# Side-chain changes in a nanobody directed at a DUF7768 domain

A largely helical site that mixes charged, polar and aliphatic side chains poses a chemical problem: a binder must cover the nonpolar patches without burying polar groups unpartnered. The site here belongs to a DUF7768 domain-containing protein from a Gammaproteobacteria bacterium, and the binder is a nanobody, numbered sequentially along its chain. All structures and binding effects are computed estimates that await experimental confirmation.

Target sequence: MKHIFIAGPYAGDQAVNVRDVLRAADHLLEIGYVPYAPHLTHFWDFAFPHNRHVWLTYHANWLRRCDALLRLPGQSEGADEEVDLATTLDIPVFITIGALVNKMPPNE

Starting nanobody: QVQLQESGGGLVQPGGSLRLSCAASGTLINESATGWYRQAPGKERELVASISTSGSANYAESVEGRFTISRDNVKNTLYLQMNSLKPEDTAMYYCRDFRHKSWGQGTQVTVSS

In silico complex, binder last:
Amino acid sequence: MKHIFIAGPYAGDQAVNVRDVLRAADHLLEIGYVPYAPHLTHFWDFAFPHNRHVWLTYHANWLRRCDALLRLPGQSEGADEEVDLATTLDIPVFITIGALVNKMPPNE
Amino acid sequence: QVQLQESGGGLVQPGGSLRLSCAASGTLINESATGWYRQAPGKERELVASISTSGSANYAESVEGRFTISRDNVKNTLYLQMNSLKPEDTAMYYCRDFRHKSWGQGTQVTVSS
């Protein structure tokens, strides 16, 4: 099964941004992917805080294990950094679920 | 067994509209992510639209704003409303159930003046 890193905004309306990431993640899960939603670590950070660089390293380590990155709409420096890393690692970047499914279909 | 049956295809002029239907049996349409694919002559099958069990829709860039995926849980039917049709939309259209990995037989859409 293909592993998909989801990159998207968090700052600003955090509840809406996390919901949008989770909506995309749940859609990917239902069509046969293994999504990674880094935004879930904010709940972890709430319970057990860490510096920003700890989380960036944690997410980068997971991105290295992914087959593709899905970039959700919206301005985000963190998401742009994740896209740059994916490009460096030759991990394909998609901006829609449709493009992802067509280029890297889920396993039959 | 899950069975999917498409209908509603046909010949239409550019700028016209069609609504495709996919009647499901052997499963409830709202318990699977479902979608519409199309295949034009000489091209690979491509995802046009998909809808999650929660009702979240996603579209190919080429159809965004013109096509709408929806479902009717009472009729157990998936729909694709296609507006502002272009010759490039000419293809065989297939219904897909992602959970059961099932395909319909297809319905032809031809957009020609």

The starting design's CDR2 loop meets target R23, H27, E30 and I97, while CDR1 also touches E30. CDR3 reaches target I31 and E108, and framework L47 meets target V101 and N102. Each candidate is built on the incumbent, the best design so far, and its changes carry forward only if it takes that place.

## S to H at position 52

Binder S52, in CDR2, rests against target H27. Our calculations indicate that H here disfavors complex formation. The candidate has no reliable modelled placement on the target, possibly because an imidazole ring needs more room than this position offers.

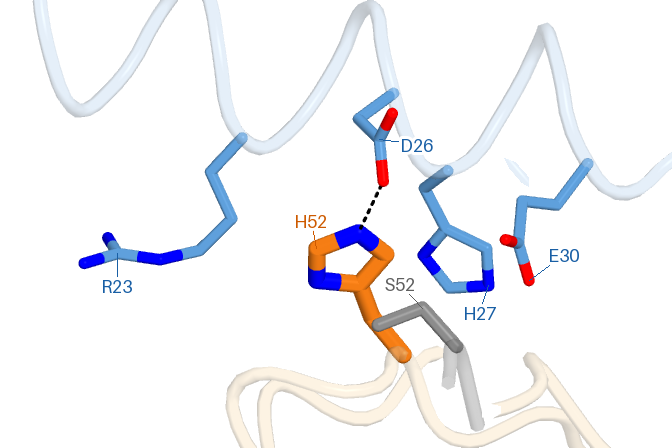
S to H at position 52 near target R23, D26, H27 and E30, with the old side chain gray, the new one orange and target residues blue. These views use one predicted model apiece and draw its polar contacts as dashes; a bond that most other predictions lack is treated as absent in the text.

## S to Y at position 56

Binder S56, also in CDR2, contacts target R23. By prediction, the Y variant should bind far more tightly, and it becomes the incumbent. Y56 touches both R23 and H27 of the target. Its broad ring likely covers surface that serine cannot reach, and aromatic faces generally pair well with arginine.

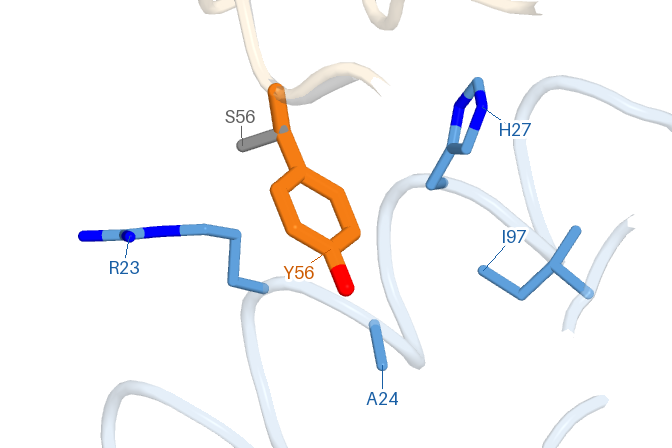
S to Y at position 56, with target R23, A24, H27 and I97.

## S to T at position 52

Binder S52 lies against target H27. With T, predicted affinity probably sinks below the incumbent's. T52 touches target H27 and E30, but binder Y56 loses H27, and binder N58 shifts from target I97 to H27. The added methyl group appears to unsettle neighboring contacts.

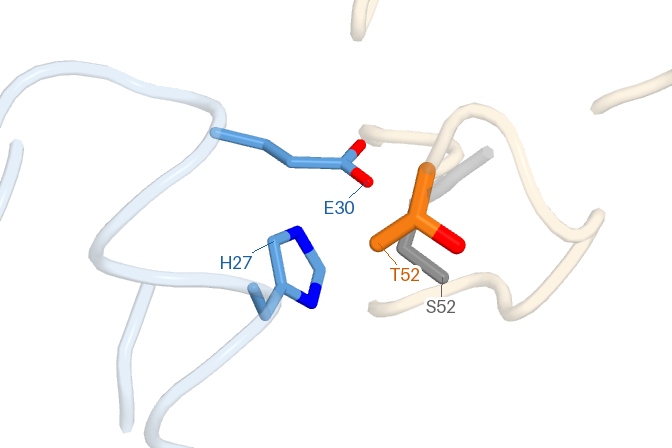
S to T at position 52, with target H27 and E30.

## S to T at positions 50 and 52, F to Y at position 98

Binder S50 in CDR2 hydrogen-bonds to target H27, S52 touches the same histidine, and F98 in CDR3 meets target I31. The predicted consequence is greatly weakened binding. All three replacements keep those contacts. Binder Y37 gains target V101 and binder N58 gains H27, while Y56 loses H27. These shifts neither explain the size of the loss nor single out one change.

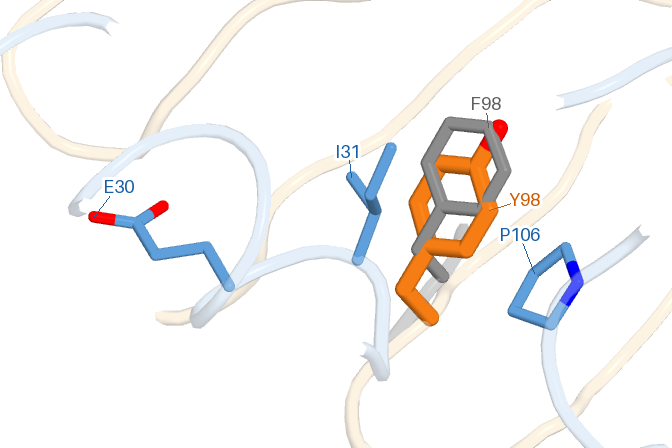
F to Y at position 98, with target E30, I31 and P106.

## S to T at position 50

Binder S50 forms a hydrogen bond with target H27. Our calculations indicate that T alone disfavors complex formation in this background. T50 keeps the bond and adds no contact, so the contacts leave the loss unexplained.

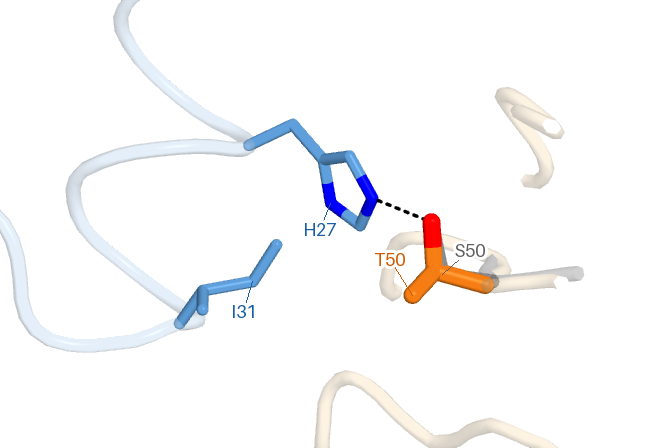
S to T at position 50, with target H27 and I31.

## Y to L at position 56

Binder Y56 spans target R23 and H27. The L variant is expected to bind far less tightly than the incumbent. L56 touches only R23, and its branched aliphatic chain is presumably a poor substitute for a flat ring.

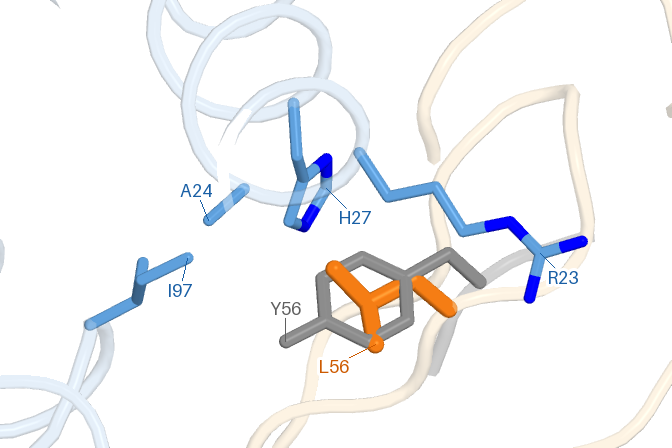
Y to L at position 56, with target R23, A24, H27 and I97.

## E to S at position 31, S to T at position 52, N to A at position 58

Binder E31 in CDR1 has no stable target contact, S52 meets target H27, and N58 in CDR2 meets target I97. Computed affinity probably falls below the incumbent's. Binder S31 remains unengaged, T52 touches target H27 and E30, A58 only grazes H27, and Y56 loses H27. This resembles the T52 change alone, which may account for the loss.

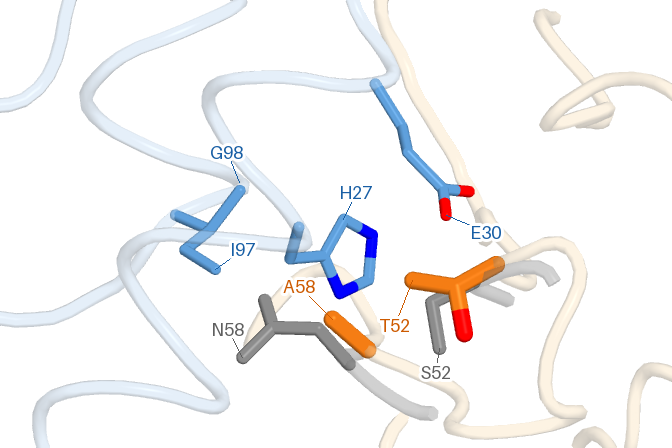
S to T at position 52 and N to A at position 58, with target H27, E30, I97 and G98.

## F to V at position 98

Binder F98 lies against target I31. The predicted consequence of V is much weaker binding. No dependable complex emerges, plausibly because valine is too short to cover I31 as a ring does.

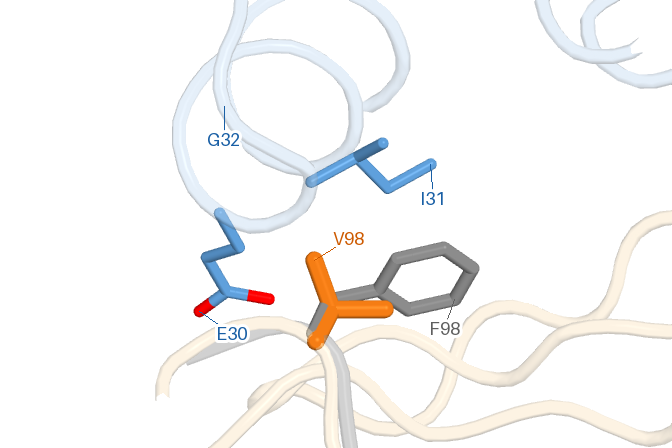
F to V at position 98, overlaid on the earlier pose, with target E30, I31 and G32.

## S to Q at position 50

The hydroxyl of binder S50 bonds to target H27. Our calculations indicate that Q strongly disfavors complex formation. The binding geometry becomes uncertain. Glutamine can form hydrogen bonds, but it is probably too long for this spot.

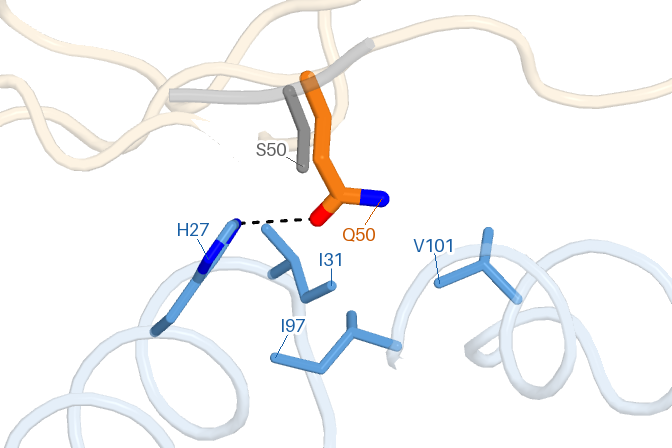
S to Q at position 50, with target H27, I31, I97 and V101.

## A to Y at position 33, I to R at position 51, Y to R at position 56

Binder A33 in CDR1 touches target E30, I51 in CDR2 grazes target H27, and Y56 covers R23 and H27. By prediction, this variant should bind far less tightly. It has no trustworthy pose. Crowding at position 33 or repulsion between binder R56 and target R23 could contribute, but the effects cannot be separated.

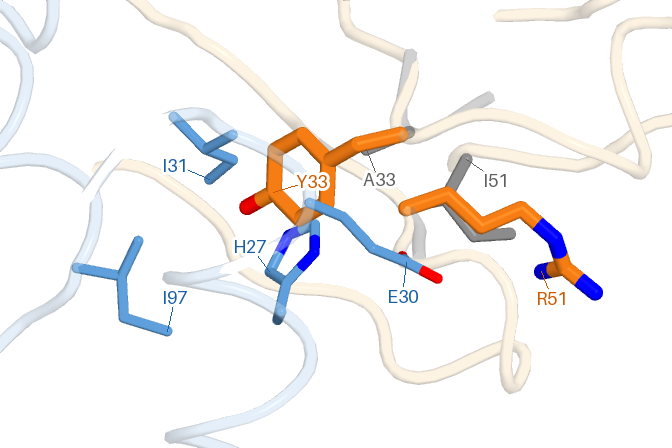
A to Y at position 33 and I to R at position 51, overlaid on the earlier pose, with target H27, E30, I31 and I97.

## S to A at position 54, N to A at position 58, F to Y at position 98

Binder S54 in CDR2 makes no lasting target contact, N58 meets target I97, and F98 meets target I31. Predicted affinity probably rises, and the candidate becomes the incumbent with all three changes. A54 stays unengaged, A58 and Y98 keep their predecessors' partners, and Y56 loses target H27. A methyl group may suit nonpolar I97 better than an amide does, but no single change can be credited.

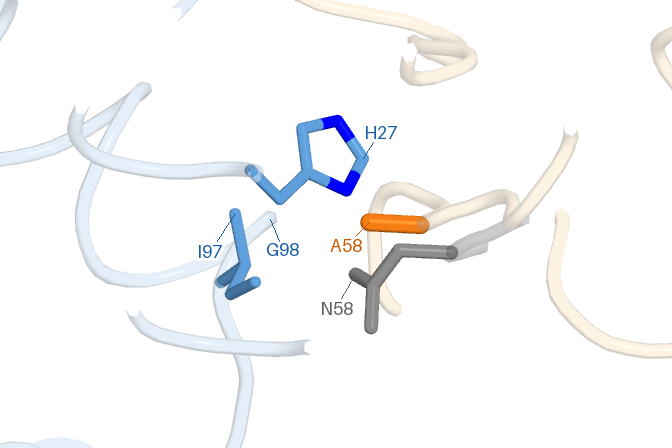
N to A at position 58, with target H27, I97 and G98.

## S to R at position 50

Binder S50 still hydrogen-bonds to target H27. The computed consequence of R is sharply weakened binding. The nanobody finds no convincing placement. As with glutamine, length is a likely problem, and arginine also brings charge toward nonpolar target residues.

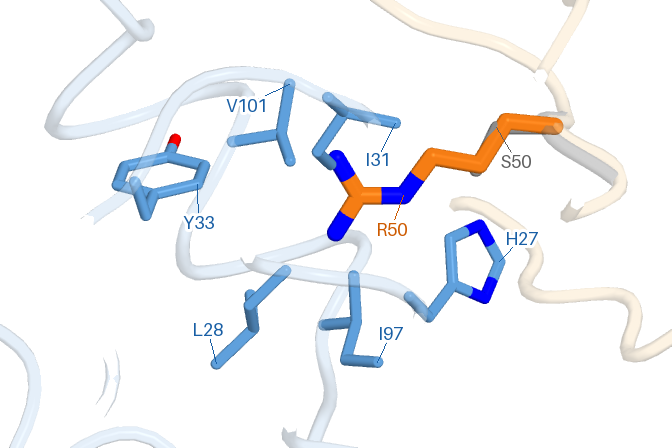
S to R at position 50, overlaid on the earlier pose, with target H27, L28, I31, Y33, I97 and V101.

## A to R at position 33, T to R at position 53, Y to F at position 98

Binder A33 touches target E30, while T53 in CDR2 rests on E30 and hydrogen-bonds to it through backbone and side chain. Binder Y98 meets target I31. Our calculations indicate that these changes strongly disfavor complex formation. No reliable pose results. Earlier incumbents accommodate F98, so suspicion falls on the arginines, whose bulk may outweigh any attraction to E30.

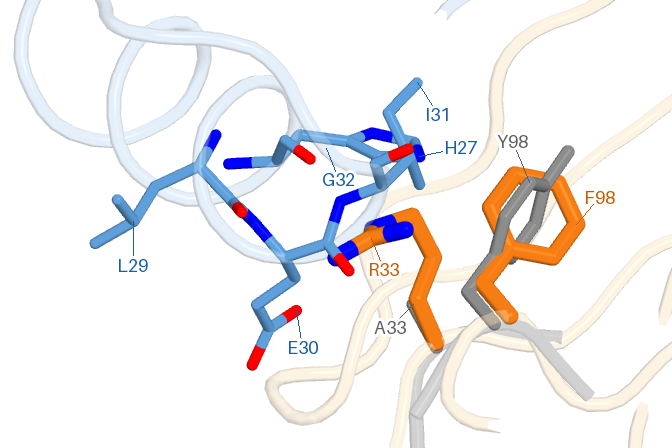
A to R at position 33 and Y to F at position 98, overlaid on the earlier pose, with target H27, E30 and I31.

## Y to L at position 56, in the A54/A58/Y98 background

Binder Y56 now contacts only target R23. The L variant is predicted to bind far less tightly than the incumbent. L56 also contacts R23, which suggests that tyrosine's value lies in how it meets the arginine, perhaps by cation–π interaction, more than in reaching target H27.

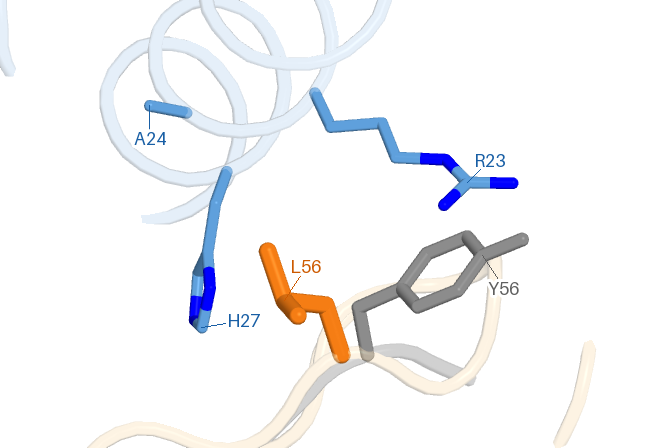
Y to L at position 56, with target R23, A24 and H27.

## S to L at position 50, I to R at position 51, Y to H at position 56

Binder S50 bonds to target H27, I51 brushes it, and Y56 lies on target R23. Modelled affinity probably sinks far below the incumbent's. The complex is poorly defined. Losing the hydroxyl at position 50, adding charge at 51 or shrinking the ring at 56 could each be responsible.

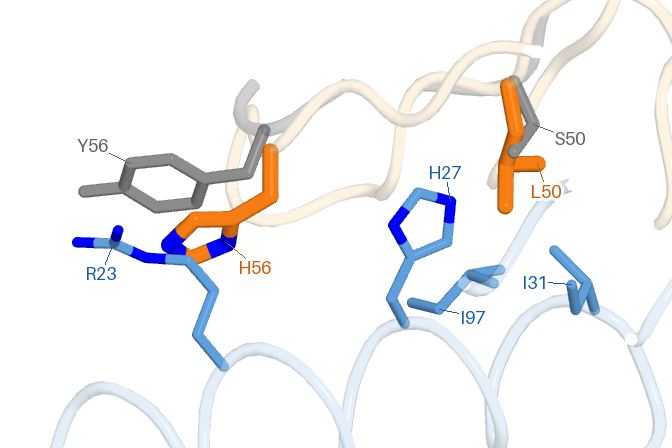
S to L at position 50 and Y to H at position 56, overlaid on the earlier pose, with target R23, H27, I31 and I97.

## S to T at position 50, in the A54/A58/Y98 background

Binder S50 engages target H27 through its hydrogen bond. The predicted consequence of T is strengthened binding, and this candidate becomes the incumbent. T50 keeps the bond and now also nestles against H27. The same change was unfavorable earlier, so its value depends on context; the smaller binder A58 may leave room for the methyl group.

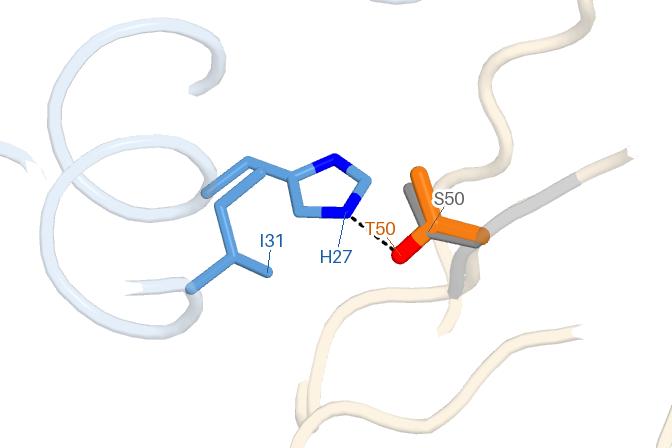
S to T at position 50, with target H27 and I31.

## S to T at position 52, alongside T50

Binder S52 sits against target H27. Our calculations indicate that T disfavors complex formation. T52 still touches H27, but binder T50 loses its close fit there. Target E108 gains a salt bridge from binder R96 and a hydrogen bond from W103, apparently without compensating. Again, extra bulk at position 52 seems to disturb a neighbor.

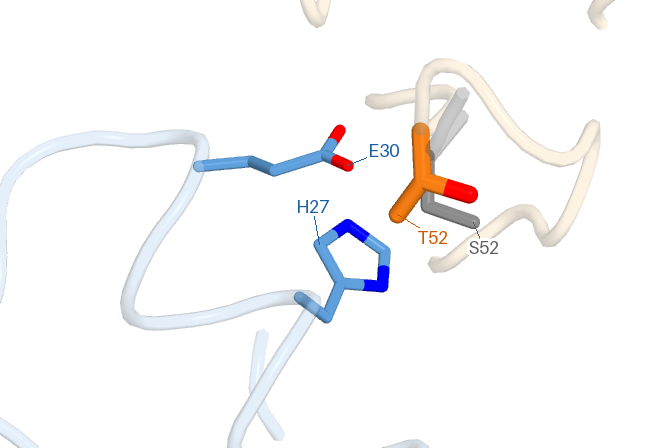
S to T at position 52, with target H27 and E30.

## I to L at position 51, Y to R at position 56, Y to N at position 98

Binder I51 skims target H27, Y56 meets target R23, and Y98 meets target I31. This variant is expected to bind far less tightly. Its placement is unresolved. Removing both aromatic rings is a plausible cause, though the changes are not isolated.

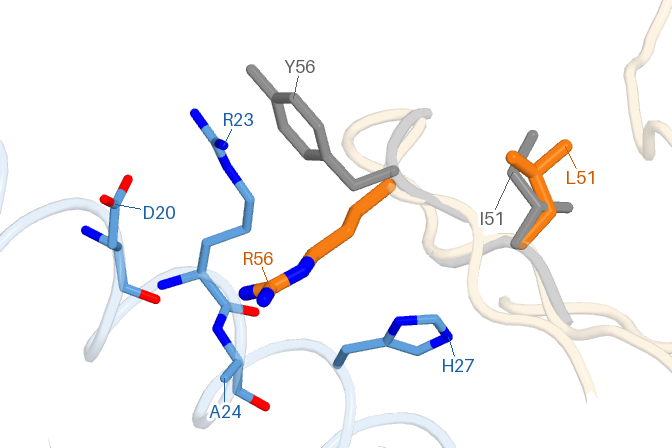
I to L at position 51 and Y to R at position 56, overlaid on the earlier pose, with target D20, R23, A24 and H27.

## T to Y at position 53

Binder T53 rests on target E30, with backbone and side-chain hydrogen bonds to it. With Y, predicted affinity probably drops below the incumbent's. Y53 keeps the contact and backbone bond but loses the side-chain bond. Binder A33 gains a backbone bond to E30 and R96 a salt bridge to target E108, yet threonine's well-placed hydroxyl seems to matter more.

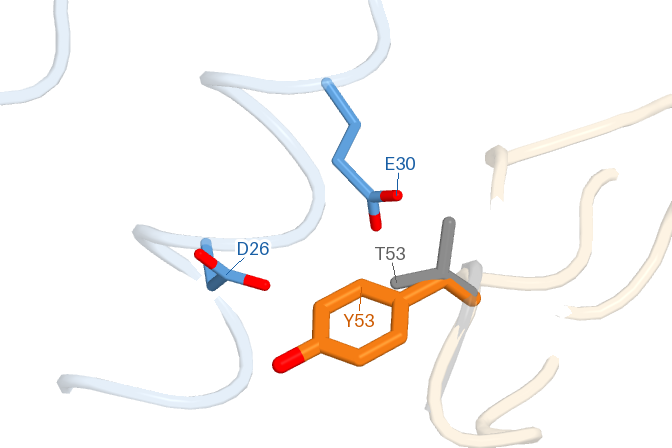
T to Y at position 53, with target D26 and E30.

## What the target favors in a binder

The best design carries T50, A54, Y56, A58 and Y98. It has a confidently modelled interface and is predicted to bind far better than the start.

Final nanobody: QVQLQESGGGLVQPGGSLRLSCAASGTLINESATGWYRQAPGKERELVATISTAGYAAYAESVEGRFTISRDNVKNTLYLQMNSLKPEDTAMYYCRDYRHKSWGQGTQVTVSS

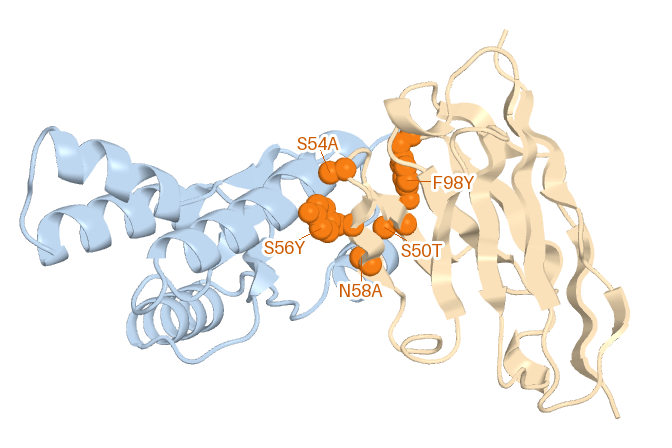
The final complex, with the target pale blue, the binder pale orange and side chains that differ from the start as orange spheres.

The predictions favor small side chains along target H27 and E30, flanked by aromatic rings. H27 is best served by a short hydroxyl-bearing residue at binder position 50, with T preferred only in the A54/A58/Y98 background, and by S at position 52. E30 suits a hydrogen-bonding T at binder position 53, with A33 alongside. Target R23 favors Y at position 56, and target I31 an aromatic ring at position 98. Binder A58 is compatible with target I97, although its individual benefit is unresolved. Binder L47 against target V101 and N102, and K101 against target E108, complete the interface but are never varied.

The predictions argue against long side chains at position 50, enlarging position 52, and exchanging the rings at 56 or 98 for aliphatic groups. Every candidate that introduces arginine fares much worse, though mostly alongside other changes. Added contacts with target E108 do not appear to offset disruption around H27 and E30.